# Fitting a nanobody to an SgcJ/EcaC family oxidoreductase

How does a binder grip a surface that mixes aromatic rings, exposed backbone and charges of both signs? Nonpolar patches call for close packing, while any polar group that gets covered needs a partner to replace the water it loses. This site, on an SgcJ/EcaC family oxidoreductase from a Betaproteobacteria bacterium, poses both problems.

Target: MSAFREALGRHLLAIEERDLDALAATVAPDGVLLVMADGRLVRSTEEFLRTHREWFAMKNWRLEVKPVHVYESAALGVALLHLEYREHPPDRPPTRQLSLLTLVFQNRNGKWLMFQDQNTPIQK

Starting nanobody: QVQLVESGGGLVQAGGSLRLSCAASGFTVSDYDNRWYRQAPGKEREWVAAIEYYEDEIYYADSVKGRFTISRDNAKNTVYLQMNSLKPEDTAVYYCNVYRRLSPFLGYEYWGQGTQVTVSA

The structures here are predictions, and every binding outcome is computed from them rather than measured. Numbering runs sequentially along each chain, without an antibody scheme. Edits always belong to the nanobody, and each design is built on the current lead, initially the starting sequence.

## The CDR2 and CDR3 loops

Glu55 forms a salt bridge with target Arg96, Tyr59 rests on target Pro94, and Leu106 lies against target Ala37 and Asp38. If I introduce E55D, Y59F and L106G, does predicted binding go down?

Yes, it drops sharply, and no reliable pose emerges. A shorter acid may miss the arginine, and glycine gives up leucine's packing, but the effects cannot be separated.

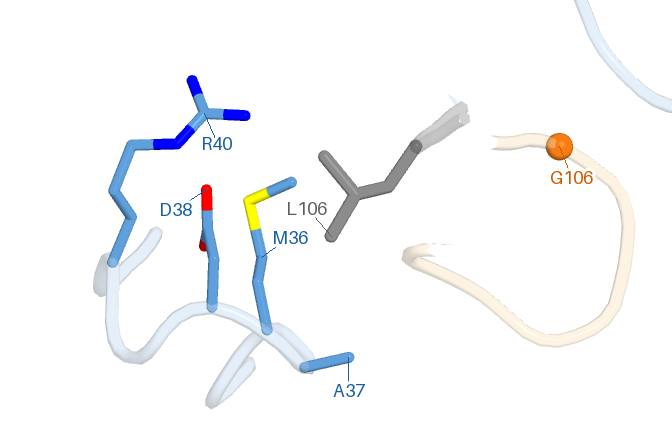
L106G overlaid on the lead's pose near target Ala37 and Asp38, with the old side chain gray, the new one orange and target residues blue. Here and below, any dashes link polar atoms that lie close in one sampled model; some don't hold up in repeat predictions, and the text doesn't count them.

Tyr54 packs against target Leu98. Does Y54V, with Y59I and L106I at the Pro94 and Ala37 contacts, give better predicted affinity than the current lead has?

No, far poorer, with no dependable placement. All three replacements branch close to the backbone, so they may fit differently despite being hydrophobic.

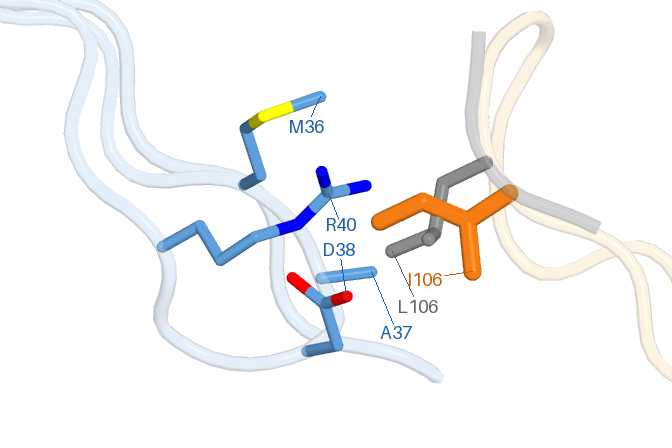
L106I beside target Met36, Ala37 and Asp38.

Ala50 touches target Pro93, and Pro104 sits against target Trp55 and Tyr85. Tyr53 packs on target Gln97 and hydrogen-bonds to the backbone of Leu98, Tyr54's partner. Would the A50G, Y53D, Y54G, P104F variant be expected to outcompete the current lead?

No, plausibly it would lose badly. Its pose is uncertain, perhaps because CDR2 sheds two rings while CDR3 loses a stiffening proline.

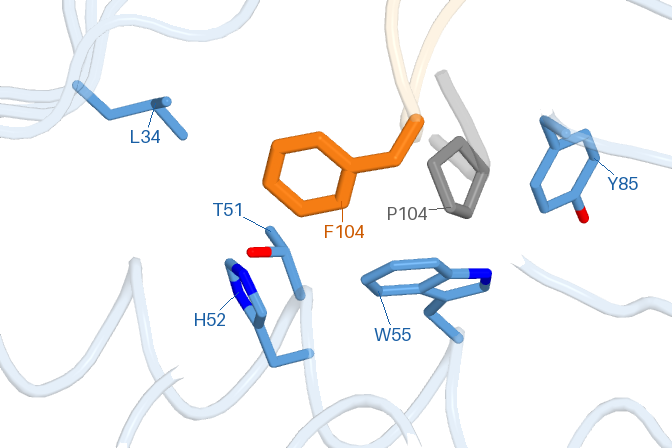
P104F overlaid on the lead's pose near target Trp55 and Tyr85.

Leu102 packs against target Ala37 and Pro121, while Tyr108 only grazes target Asp38. If I introduce L102R and Y108R, plus Y53G and L106Y at the Gln97 and Ala37 contacts, does predicted binding go down?

Yes, steeply, and the complex cannot be modelled with confidence. Placing a charge against nonpolar alanine and proline is one possible cost among several.

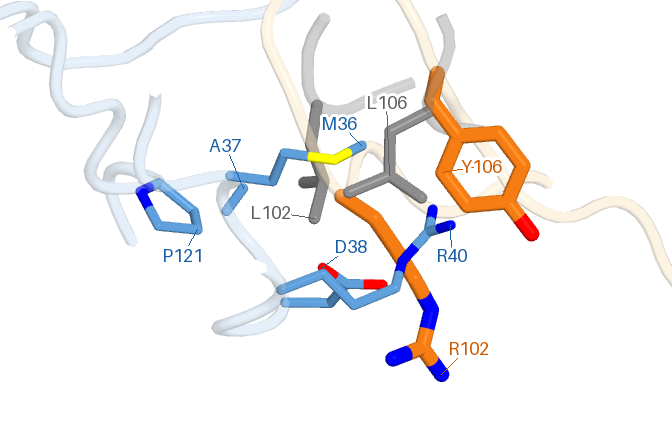
L102R and L106Y overlaid on the lead's pose near target Ala37, Asp38 and Pro121.

Tyr99 hydrogen-bonds to target Glu87, and Arg101 pairs with that acid while lying on target Tyr85 and Gln97. Do Y99R and R101P, with Y53W and Y59N at the Gln97 and Pro94 contacts, improve predicted affinity?

No, it is much poorer, and no convincing pose appears. Proline cannot form the salt bridge and may also distort CDR3.

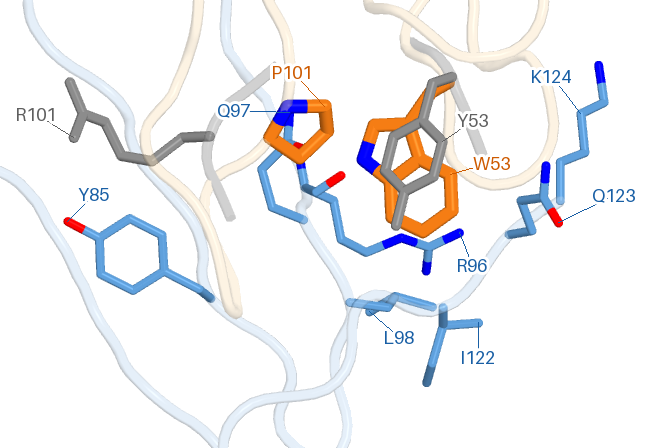
Y53W and R101P overlaid on the lead's pose near target Tyr85, Gln97 and Leu98.

Asp56 forms a salt bridge with target Lys124. Would D56Q, with Y54W, Y59R and Y108G at the Leu98, Pro94 and Asp38 contacts, be expected to outcompete the current lead?

No, plausibly it would fall far behind, with its placement unresolved. Losing an acid and gaining an arginine may suit this lysine- and arginine-bearing stretch of the target poorly.

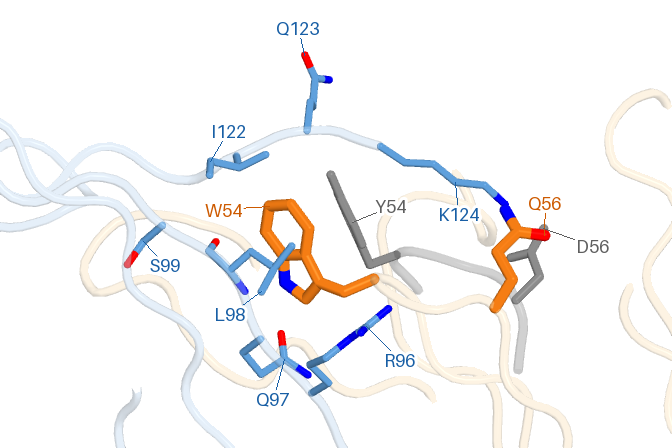
Y54W and D56Q overlaid on the lead's pose near target Arg96, Leu98 and Lys124.

Asp31 has no consistent partner, whereas Arg100 hydrogen-bonds to target Gln97 and the backbone of Ile122. If I introduce D31L and R100E, plus Y53A and L102F at the Gln97 and Pro121 contacts, does predicted binding go down?

Yes, heavily, leaving no trustworthy pose. Glutamate cannot donate hydrogen bonds as arginine does, which may contribute.

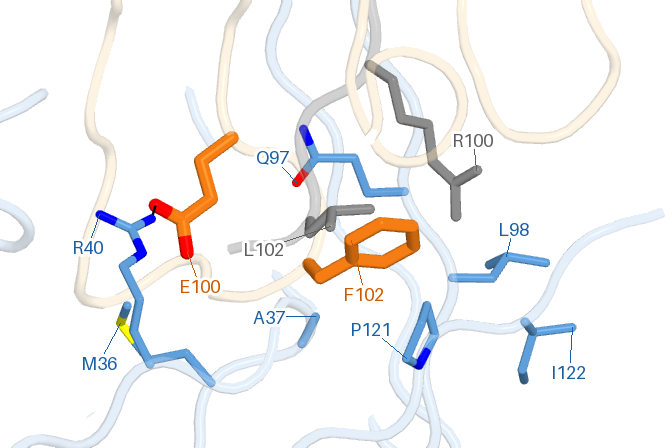
L102F and R100E near target Ala37, Gln97, Pro121 and Ile122.

## The target's aromatic patch

Tyr53 lies along target Gln97 and Leu98, and Pro104 meets target Trp55 and Tyr85. Do Y53M and P104L give better predicted affinity than the current lead has?

No, poorer affinity. Leu104 packs on target Trp55 and Leu83 and makes a backbone hydrogen bond to Trp55, but Met53 merely brushes target Lys124. Binder Leu102 loses Pro121, Leu106 loses Ala37 and Glu109 loses its salt bridge to target Arg92, suggesting that CDR3 has shifted.

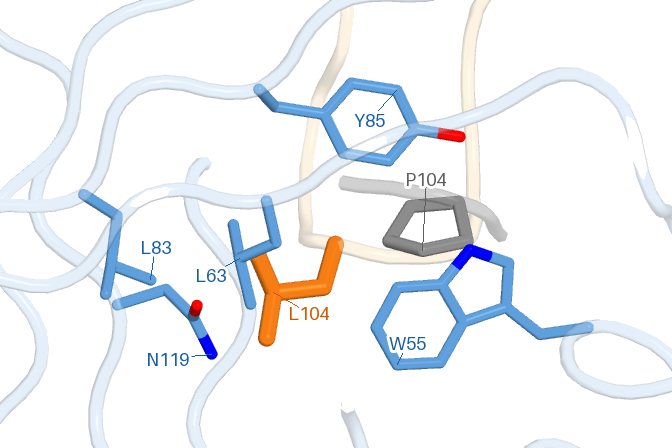
P104L beside target Trp55, Leu83 and Tyr85.

Arg101 pairs with target Glu87, and Phe105 packs against target Leu34, Met36 and Thr51. Would the R101K, F105R variant be expected to outcompete the current lead?

Yes, plausibly it would, and it becomes the lead. Lys101 keeps the salt bridge. Arg105 lies on target His52 and Trp55, hydrogen-bonds to His52 and pairs with target Asp117. Arginine's flat, charged end may suit rings with an acid nearby, though binder Tyr53 and Tyr54 also gain hydrogen bonds to the target's tail.

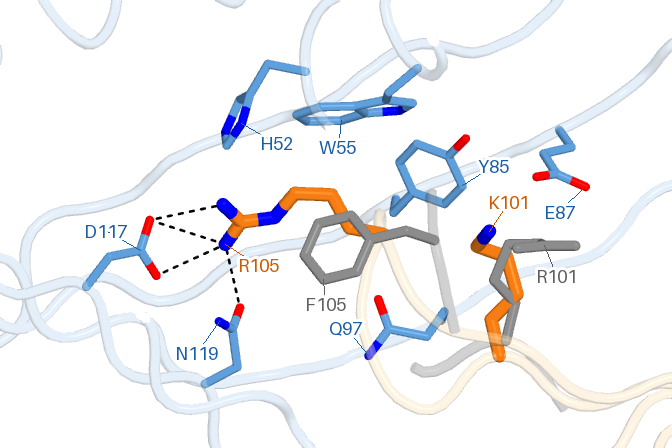
F105R and R101K near target His52, Trp55, Glu87 and Asp117.

## The target's tail and the Asp38 loop

Tyr54 now covers target Arg96 through Leu98 and Lys124, bonding to the backbone of Leu98 and Ile122. Tyr108 hydrogen-bonds to target Asp38. If I introduce Y54R and Y108K, does predicted binding go down?

Yes, it drops sharply, and the pose becomes unreliable. Arg54 would bring positive charge near Arg96 and Lys124, a plausible liability.

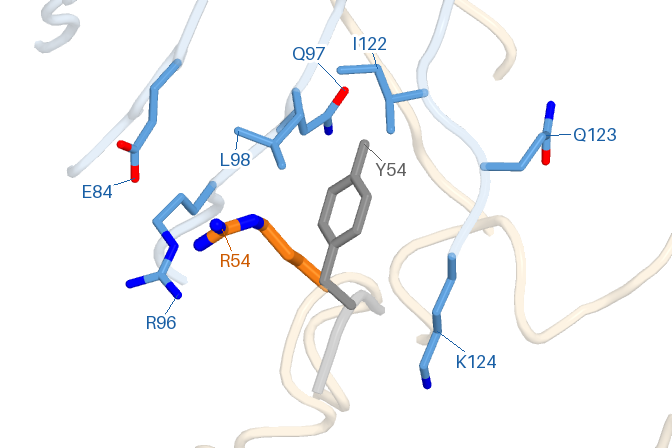
Y54R near target Arg96, Leu98 and Lys124.

Tyr59 rests on target Pro94, Arg105 on target His52 and Trp55, and Leu106 on target Ala37 and Asp38. Do Y59F, R105F and L106E give better predicted affinity?

Yes, better affinity, and all three carry forward. Phe59 keeps the proline contact. Phe105 gives up the salt bridge but packs on target Thr51, Glu54, Trp55 and Met58. Glu106 packs on target Met36 and hydrogen-bonds to target Asn119 and the Ala37 backbone, so it may satisfy polar groups that leucine could only cover.

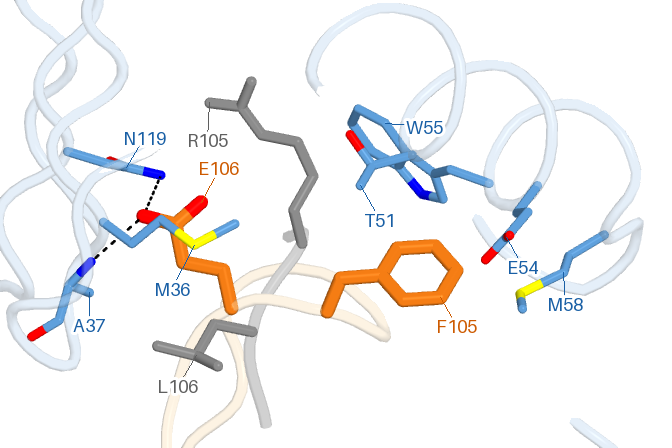
R105F and L106E among target Met36, Ala37, Trp55 and Asn119.

Tyr53 packs on target Gln97 and bonds to the Leu98 and Ile122 backbone, while Tyr99 bonds to target Glu87. Gly107 and Tyr108 both contact target Asp38. Would the Y53F, Y99F, G107A, Y108K variant be expected to outcompete the current lead?

Yes, plausibly it would, and it takes over as lead. Phe53 packs on target Lys124 and keeps a backbone bond to it, Phe99 stays on target Thr95, and Ala107 and Lys108 make no lasting contact. Binder Tyr54 picks up Gln97 and the Leu98 backbone, and binder Glu52 meets target Arg96. That may offset the lost hydrogen bonds, but the contacts do not clearly explain the gain.

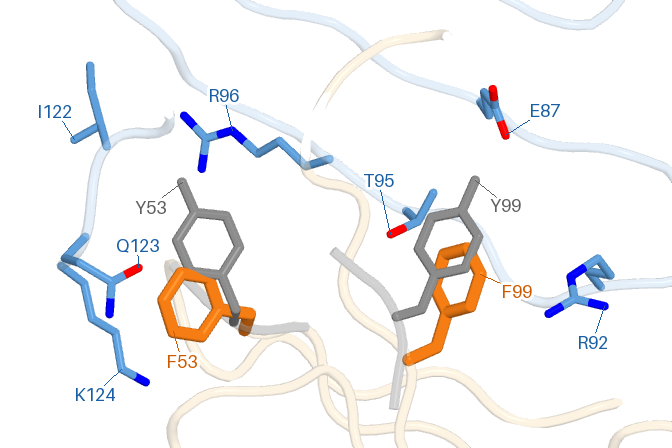
Y53F and Y99F near target Glu87, Thr95 and Lys124.

## The charged rim and the CDR3 tip

Arg35 packs on target Pro93, close to the like charge of target Arg92. Glu55 pairs with target Arg96, and Arg100 bonds to target Gln123 and the Ile122 backbone. If I introduce R35A, E55I and R100E, does predicted binding go down?

Yes, it drops. Ala35 and Ile55 hardly reach their partners, and Glu100 finds none. Binder Tyr37 and Phe99 gain contact with Arg92, but relieving the repulsion apparently cannot repay the lost interactions.

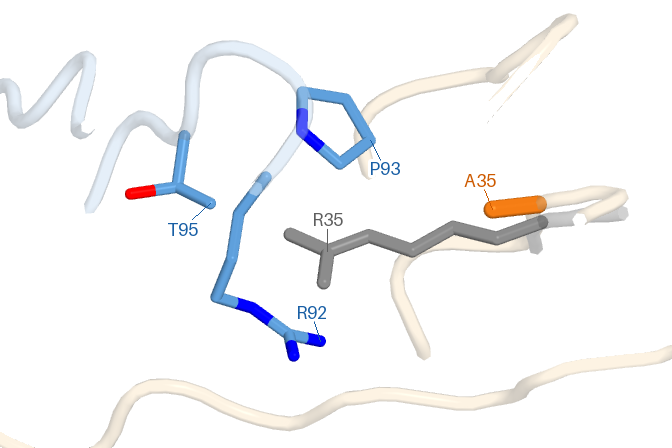
R35A beside target Arg92, Pro93 and Thr95.

Glu52 lies against target Arg96, Leu102 against target Ala37 and Pro121, and Phe105 against target Thr51, His52 and Trp55. Do E52S, L102S and F105T give better predicted affinity?

No, far poorer. Both serines make only glancing contact, Thr105 meets target Glu54 and Trp55, and binder Arg100 loses its bonds to the tail. The smaller side chains probably leave the interface underpacked.

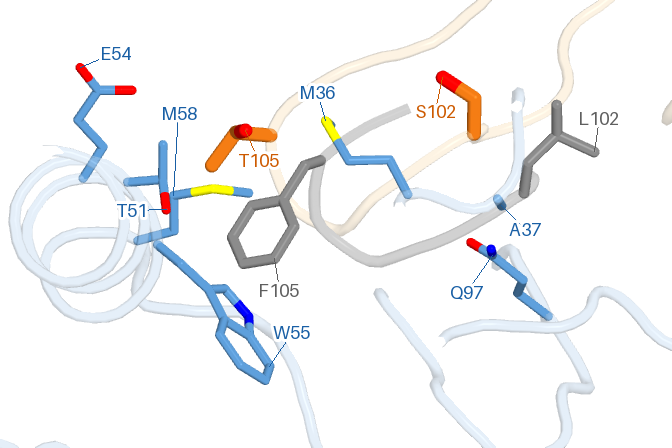
F105T and L102S near target Ala37, Trp55 and Gln97.

Phe59 rests on target Pro94, and Leu102 on target Ala37 and Pro121. Glu106 packs on target Met36 and bonds to the Ala37 and Asp38 backbone, despite Asp38's negative charge. Would the F59Y, L102F, E106S variant be expected to outcompete the current lead?

No, plausibly it would lose by a wide margin. Tyr59 keeps Pro94, but Phe102 holds Pro121 without Ala37, and Ser106 only hydrogen-bonds to Asp38. Both edited CDR3 residues thus let go of Ala37, a possible cause.

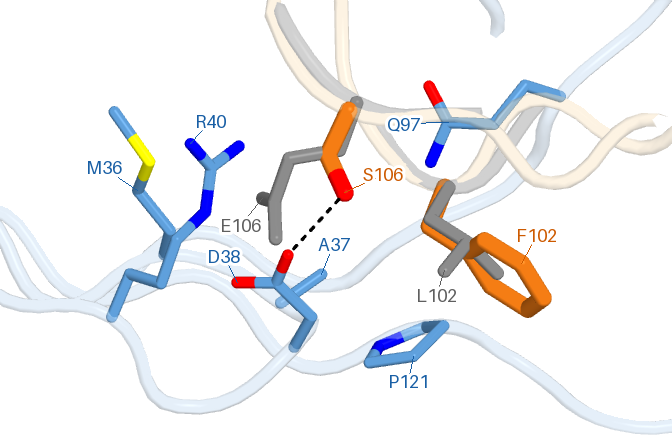
L102F and E106S near target Ala37, Asp38 and Pro121.

Lys101 pairs with target Glu87, and Ser103 skims target Gln97 and Asn119. If I introduce K101R and S103D, plus F59Y and E106T at the Pro94 and Ala37 contacts, does predicted binding go down?

No, it holds about steady, and the lead is unchanged. Tyr59 and Arg101 keep their main partners, while Thr106 packs on target Asp38 and bonds to target Arg40. Asp103 packs on Ala37 and Asn119 and bonds to the Ala37 backbone, perhaps taking over Glu106's role.

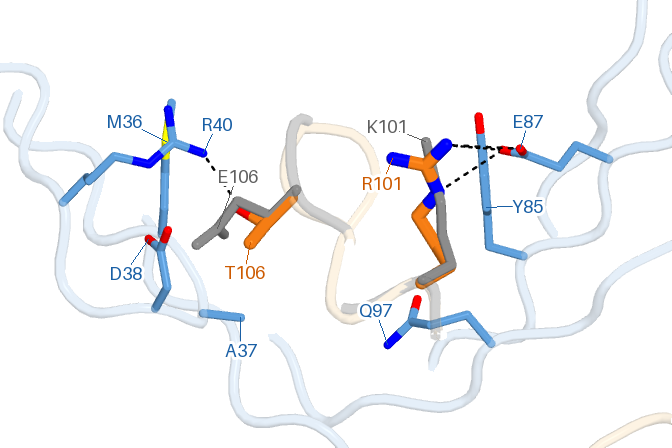
E106T and K101R near target Asp38, Arg40, Tyr85 and Glu87.

## The whole interface

The best design carries Y53F, Y59F, Y99F, R101K, L106E, G107A and Y108K, with Phe105 restored. Its interface is modelled confidently, and its predicted binding is far better than the starting nanobody's.

Final nanobody: QVQLVESGGGLVQAGGSLRLSCAASGFTVSDYDNRWYRQAPGKEREWVAAIEFYEDEIFYADSVKGRFTISRDNAKNTVYLQMNSLKPEDTAVYYCNVFRKLSPFEAKEYWGQGTQVTVSA

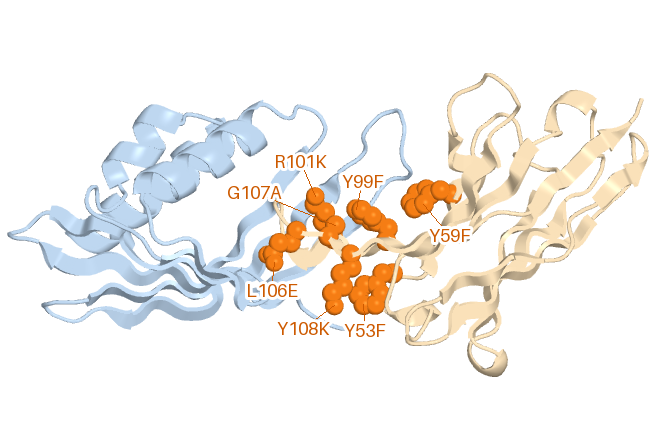
The final complex, with the target pale blue, the binder pale orange and side chains that differ from the start as orange spheres.

Because edits always come in groups, each preference is an inference. In CDR3, the predictions favor leucine at 102 against target Ala37 and Pro121, proline at 104 against target Trp55 and Tyr85, and a large side chain at 105, either phenylalanine or arginine. They favor Arg100 bonding to the target's tail, lysine or arginine at 101 for target Glu87, and an acid at 106 or perhaps 103 to meet the Ala37 backbone.

In CDR2, they favor tyrosine at 54 along target Arg96 to Leu98, phenylalanine or tyrosine at 53 and 59, and acids at 55 and 56 for target Arg96 and Lys124. They weigh against replacing Tyr54 or Leu102, reversing the charge at 100, and shrinking several packing side chains at once.